Engineer: How does an antibody grip a surface where acidic and basic side chains sit among exposed backbone and a few nonpolar patches? That is the problem on this acyltransferase from Neorhizobium galegae.

The target sequence is: MVLQDGVVLGPAVKLFAASHDYSHLDLPDTSAPITIERFVWVGGGAIILPGVTIGEGAIIGAGSVVSRDIEPYTVNAGNPARFLNRRDIRHL

The starting Fv is: VH: EVQLQQSGPELVKPGASVKISCKASGYSFTNYNINWVKQSHGKNLEWIGLIDLDDGDTRYNQKFKGKATLTVDKSSRTAYMELLSLTSEDSAVYYCARKRLSRGYFDVWGAGTTVTVSS VL: DIQMTQTTSSLSASLGDRVTISCRASQDVGSHLHWYQQKPDGTVNLLIFYLSQNHSGVPSRFSGSGSGTDYSLTISNLEQEDIATYFCQQYRGDVATFGGGTKLEIK

Analyst: It has to pair charges and replace the hydrogen bonds of any water it displaces. All structures and outcomes here are computed, with no binding measured. Numbering is sequential along each chain, and residues without a chain label are the target's. Each round is compared with the parent, the best design so far.

Engineer: Heavy-chain S102 packs against T53 and hydrogen-bonds to D69, while light-chain H32 hydrogen-bonds to E56. Would heavy-chain S102->H / light-chain H32->K strengthen the grip?

Analyst: No, the predicted grip is far weaker, with no reliable pose. Histidine may be too bulky for the serine's place, though the lysine could also be responsible.

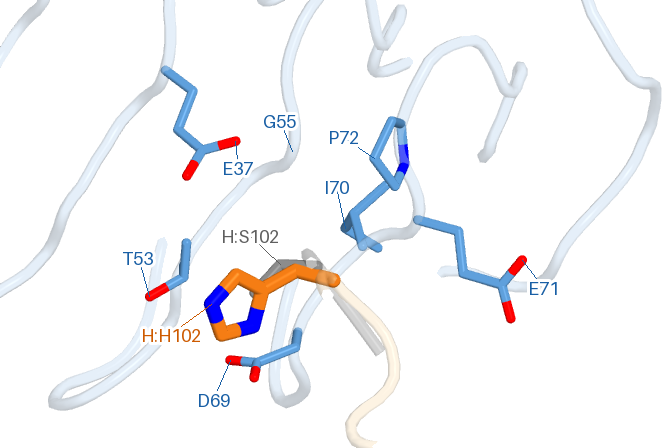
Heavy-chain S102->H near target T53 and D69, with old side chains gray, new ones orange and target residues blue throughout. Here and below, any dashes link polar atoms that lie close in one sampled model; the text follows the consensus of the predictions, so the two can differ.

Engineer: Heavy-chain R100 forms a salt bridge with D69 and hydrogen-bonds to the G51 backbone; heavy-chain R103 pairs with E37. Is heavy-chain R100->K / R103->L a gain-of-binding variant?

Analyst: No, it loses much of its predicted binding, and its placement is uncertain. Lysine probably cannot span two partners as arginine's guanidinium does, and leucine offers E37 no charge.

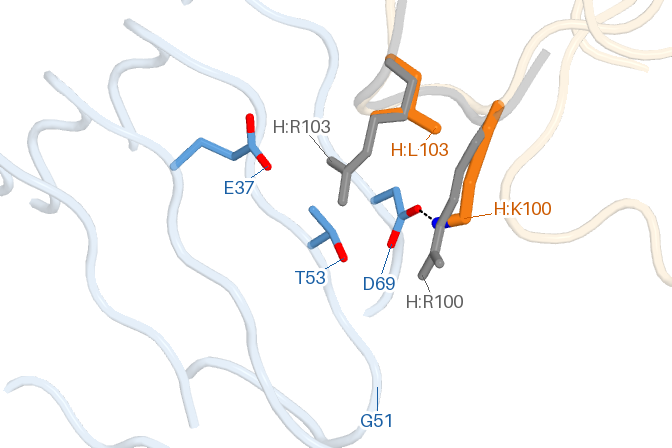
Heavy-chain R100->K / R103->L with target E37, G51 and D69.

Engineer: Heavy-chain T30 packs on R68 and hydrogen-bonds to it through the backbone; heavy-chain Y32 only grazes it. What does heavy-chain T30->V / Y32->F do?

Analyst: It leaves modelled binding about unchanged, so the parent stays. The same contacts persist, suggesting that neither lost hydroxyl matters much.

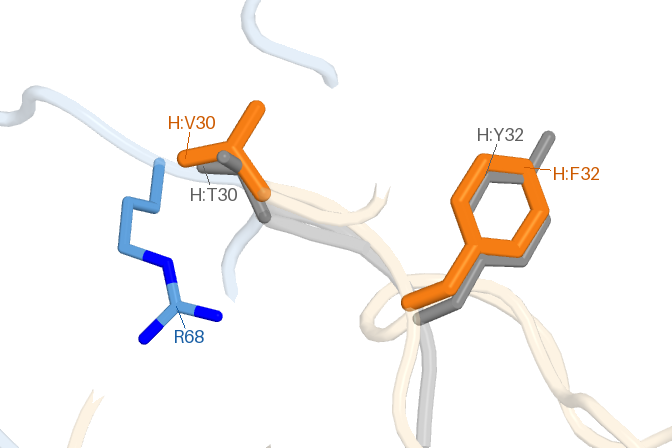
Heavy-chain T30->V / Y32->F beside target R68.

Engineer: Heavy-chain N31 lies against D69 and hydrogen-bonds to its backbone, and light-chain D94 pairs with R86. Is heavy-chain N31->Y / light-chain D94->Y a stronger or weaker candidate?

Analyst: Far weaker, the prediction suggests, and no dependable pose emerges. Two compact polar groups become large rings, so crowding or lost polar bonds could explain it.

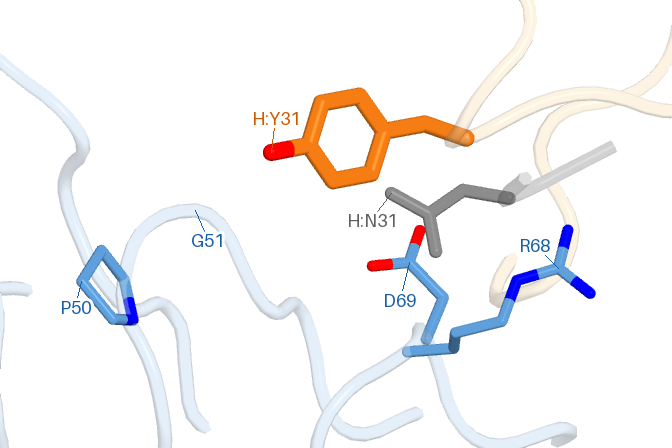
Heavy-chain N31->Y near target R68 and D69.

Engineer: Take the residues bonding to the D69 backbone and E56. Does heavy-chain N31->Q / light-chain H32->N bind less well than the parent?

Analyst: Yes, less well in the model. Glutamine keeps the D69 contacts, but asparagine, perhaps too short, loses E56. Light-chain Y91 gains a hydrogen bond to E71, while light-chain D94 loses its bridge to R86.

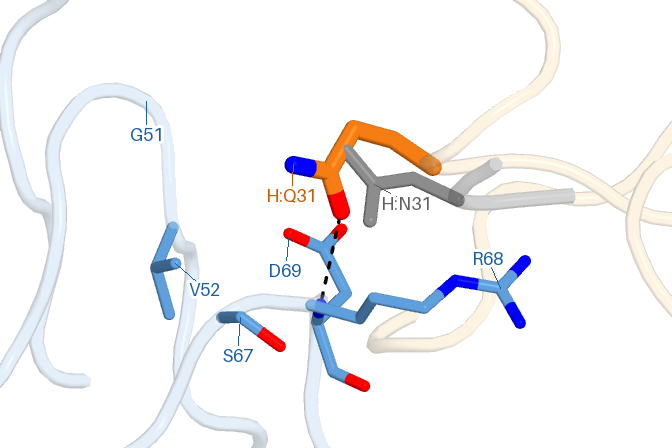
Heavy-chain N31->Q near target S67, R68 and D69.

Engineer: Heavy-chain N31 and R100 both hold D69. Would heavy-chain N31->A / R100->L tighten the hold?

Analyst: No, the computed hold is much weaker, without a trustworthy pose. Neither new side chain can hydrogen-bond, which probably leaves D69 short of partners.

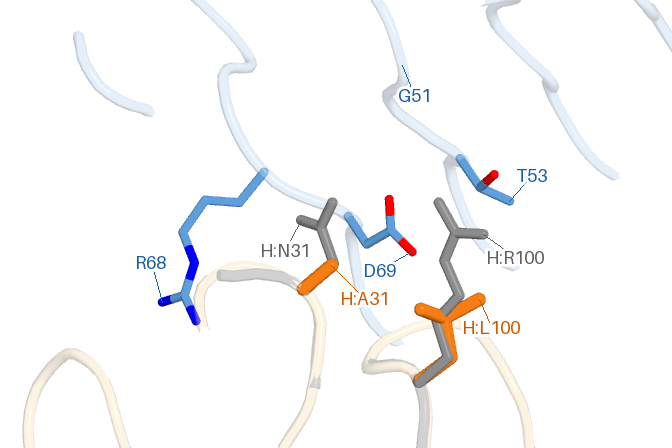
Heavy-chain N31->A / R100->L overlaid on the parent's pose, with target G51, T53 and D69.

Engineer: Heavy-chain R59 pairs with E71 but sits near the like charge of R86, and heavy-chain S102 touches T53 and D69. Does heavy-chain R59->I / S102->G gain binding?

Analyst: No, it loses predicted binding. Isoleucine packs on F83 and R86, glycine only brushes the target, and the pose shifts. Heavy-chain N33 and K99 pick up E71, but heavy-chain R100 stops packing on D69. Glycine may leave the loop too loosely seated.

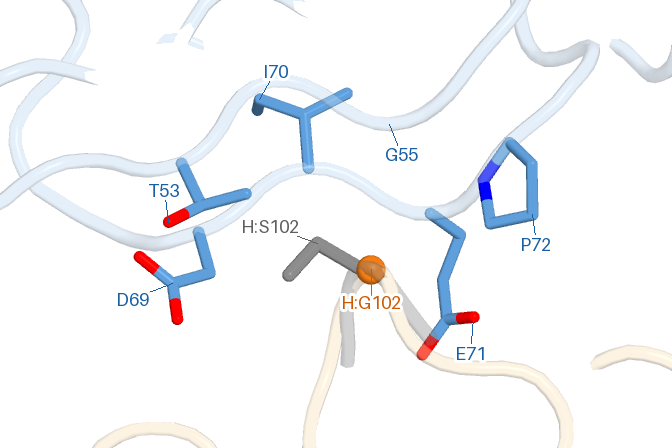
Heavy-chain S102->G near target T53, D69 and E71.

Engineer: Light-chain R92 rests on I89. Changing it along with the arginine at E71, what does heavy-chain R59->L / light-chain R92->T do?

Analyst: It impairs modelled binding. Leucine scarcely reaches R86, and threonine only skims Y73 and I89. Heavy-chain K99 takes over E71, but light-chain D94 loses R86. Relieving the repulsion apparently fails to repay the lost contacts.

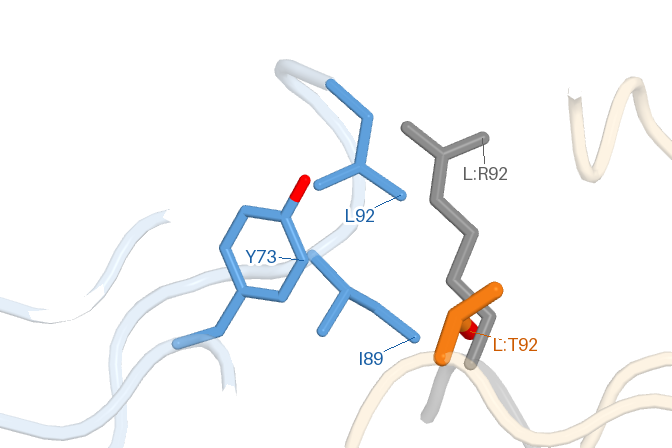
Light-chain R92->T with target Y73, I89 and L92.

Engineer: Heavy-chain S102 bonds to D69, and heavy-chain R103 to E37. Is heavy-chain S102->E / R103->G stronger or weaker?

Analyst: Much weaker, by prediction, with no convincing pose. Adding an acid beside D69 while removing the partner of E37 probably sets the loop against this acidic patch.

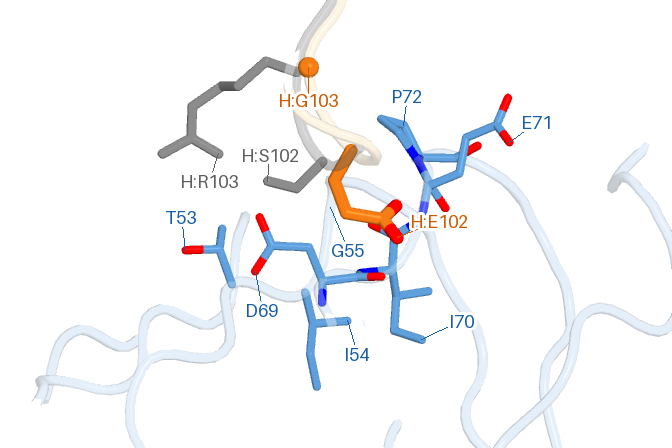
Heavy-chain S102->E / R103->G overlaid on the parent's pose, with target T53, D69 and E71.

Engineer: Consider the serine at T53 and D69 and the arginine on I89. Does heavy-chain S102->T / light-chain R92->K bind less well than the parent?

Analyst: Yes, it is expected to bind less well. Threonine packs on T53, G55 and D69 but loses the hydrogen bond, and heavy-chain R100 no longer packs on D69. Lysine hardly meets I89. The branched threonine may fit awkwardly, though neither mutation is isolated.

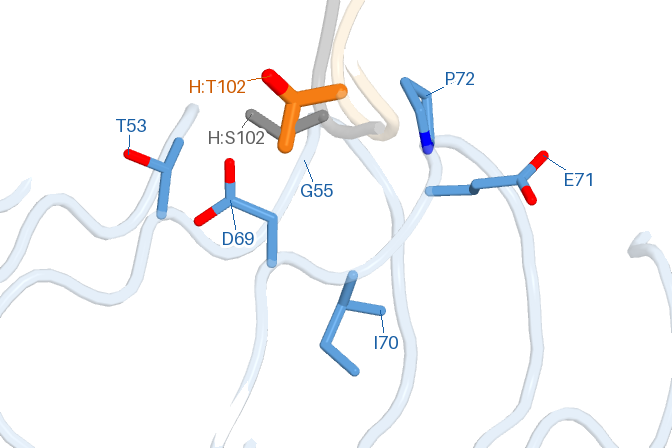
Heavy-chain S102->T near target T53, G55 and D69.

Engineer: Light-chain H32 bonds to E56, and light-chain R92 lies on I89. Would light-chain H32->F / R92->W strengthen the grip?

Analyst: Yes, it strengthens predicted binding and becomes the parent. Phenylalanine trades the hydrogen bond for packing on E56, P72 and Y73, while tryptophan covers Y73 and I89. Broad rings plausibly suit this less polar patch.

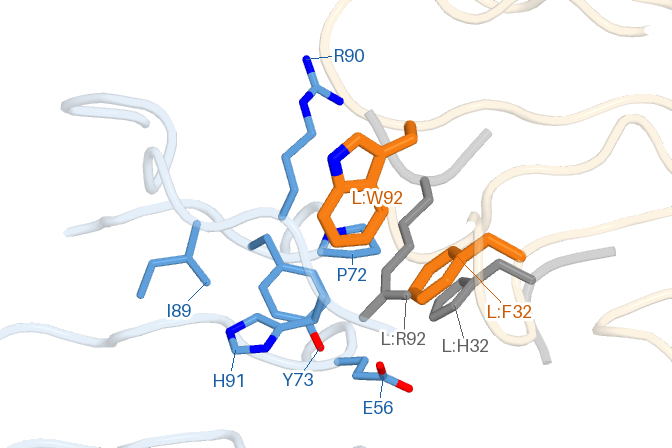
Light-chain H32->F / R92->W with target E56, P72, Y73 and I89.

Engineer: Heavy-chain D52 pairs with R68, and light-chain F32 now spans E56, P72 and Y73. Does heavy-chain D52->E / light-chain F32->V count as a gain?

Analyst: No, computed binding falls. Glutamate keeps the salt bridge, but heavy-chain T30 loses its backbone bond to R68, and valine packs only on Y73. The longer acid may displace R68, while valine covers less surface.

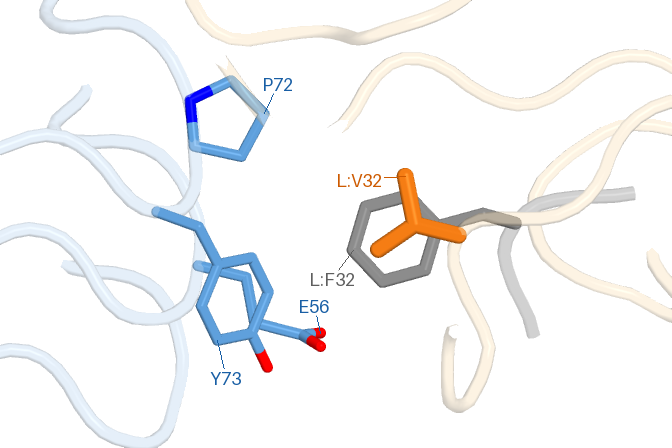
Light-chain F32->V with target E56, P72 and Y73.

Engineer: Heavy-chain D55 also pairs with R68, and heavy-chain L101 packs on D69. Explain the effect of heavy-chain D55->P / L101->F.

Analyst: It severely impairs predicted binding, leaving the pose unresolved. Proline could distort its loop, or the ring could crowd D69; no contacts are available to decide.

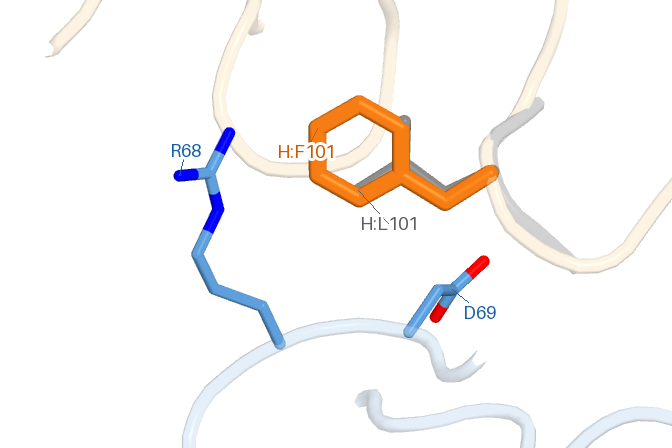
Heavy-chain L101->F beside target R68 and D69.

Engineer: Heavy-chain N33 has no steady contact, and heavy-chain L101 rests on D69. Is heavy-chain N33->Y / L101->I the stronger candidate or the weaker?

Analyst: Stronger, the model suggests, and both mutations carry forward. Tyrosine packs on E71 and hydrogen-bonds to it, while isoleucine lies along D69, I70 and E71. Fuller coverage of this loop seems to outweigh heavy-chain D55 losing its bridge to R68.

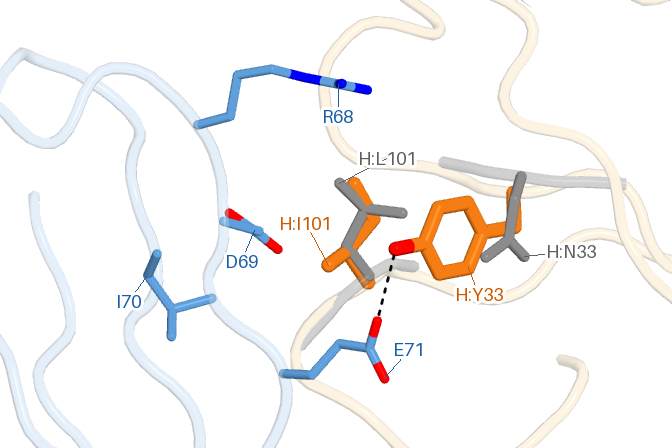
Heavy-chain N33->Y / L101->I with target D69, I70 and E71.

Engineer: Heavy-chain N31 still holds D69, and heavy-chain R100 now bonds to T53 as well as G51 and D69. Does heavy-chain N31->Y / R100->L bind less well than this parent?

Analyst: Yes, far less well in the prediction, with no credible pose. As with the earlier changes to this pair, losing the polar network around D69 is the likely cause.

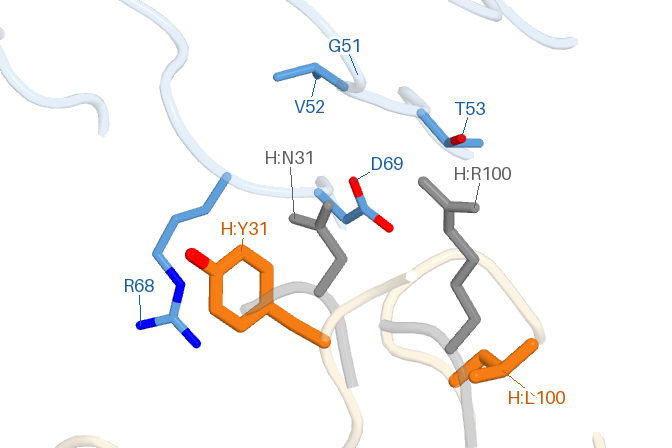
Heavy-chain N31->Y / R100->L with target G51, T53 and D69.

Engineer: Heavy-chain S102 touches T53 and bonds to D69 through both side chain and backbone; light-chain F32 covers E56, P72 and Y73. Would heavy-chain S102->A / light-chain F32->H improve the grip?

Analyst: Yes, predicted binding strengthens, making this the parent. Alanine keeps the packing and backbone bond, so the hydroxyl looks dispensable. The restored histidine regains its bond to E56. Light-chain W92 leaves I89 for R90 and H91, adding a backbone bond to R90, while light-chain D94 loses R86. Either mutation could drive the gain.

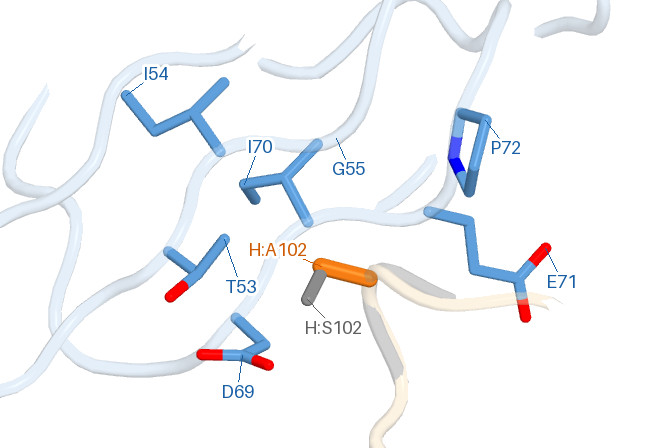
Heavy-chain S102->A near target T53, G55 and D69.

Engineer: Neither heavy-chain D55 nor light-chain V95 now touches the target steadily. Is heavy-chain D55->E / light-chain V95->T a gain-of-binding variant?

Analyst: No, modelled binding is about neutral, and the parent stays. Glutamate bridges to R68 and R82, while threonine makes no lasting contact. Light-chain D94 recovers R86, but light-chain W92 loses its bond to R90. These changes may offset each other.

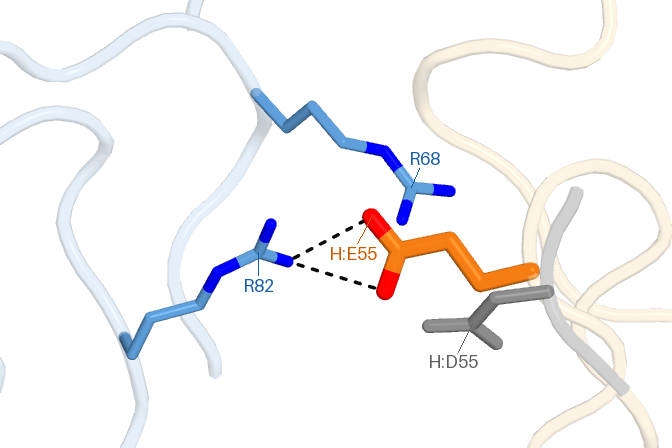
Heavy-chain D55->E with target R68 and R82.

Engineer: Which design comes out best overall?

Analyst: The one carrying heavy-chain N33->Y / L101->I / S102->A and light-chain R92->W. It is predicted to bind far better than the start, with a confidently modelled interface.

Its sequence is: VH: EVQLQQSGPELVKPGASVKISCKASGYSFTNYYINWVKQSHGKNLEWIGLIDLDDGDTRYNQKFKGKATLTVDKSSRTAYMELLSLTSEDSAVYYCARKRIARGYFDVWGAGTTVTVSS VL: DIQMTQTTSSLSASLGDRVTISCRASQDVGSHLHWYQQKPDGTVNLLIFYLSQNHSGVPSRFSGSGSGTDYSLTISNLEQEDIATYFCQQYWGDVATFGGGTKLEIK

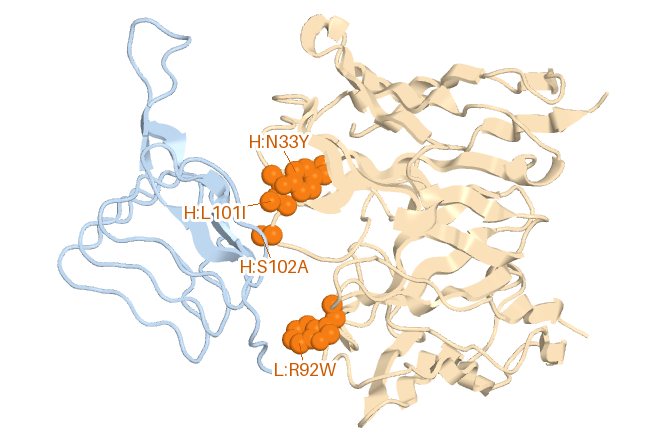
The whole final complex, with the target pale blue, the binder pale orange and side chains that differ from the start as orange spheres.

Engineer: What does this target want from a binder?

Analyst: The predictions favor a polar core with close packing around it, although paired mutations make individual credit uncertain. Around D69, they favor heavy-chain N31 for the backbone bond and heavy-chain R100 for its charge and multiple hydrogen bonds. Heavy-chain D52 pairs with R68, heavy-chain R59 with E71 and heavy-chain R103 with E37.

For packing, they favor heavy-chain Y33 on E71, heavy-chain I101 along D69 to E71, and a small side chain at heavy-chain 102, with alanine in the best design. Light-chain W92 spreads over Y73 and R90 to L92. Light-chain 32 suits a ring, with histidine also bonding to E56.

They disfavor replacing heavy-chain N31 or the arginines facing the target's acids, and putting glycine or a branched, bulky or acidic residue at heavy-chain 102. Extra salt bridges alone do not assure better predicted binding.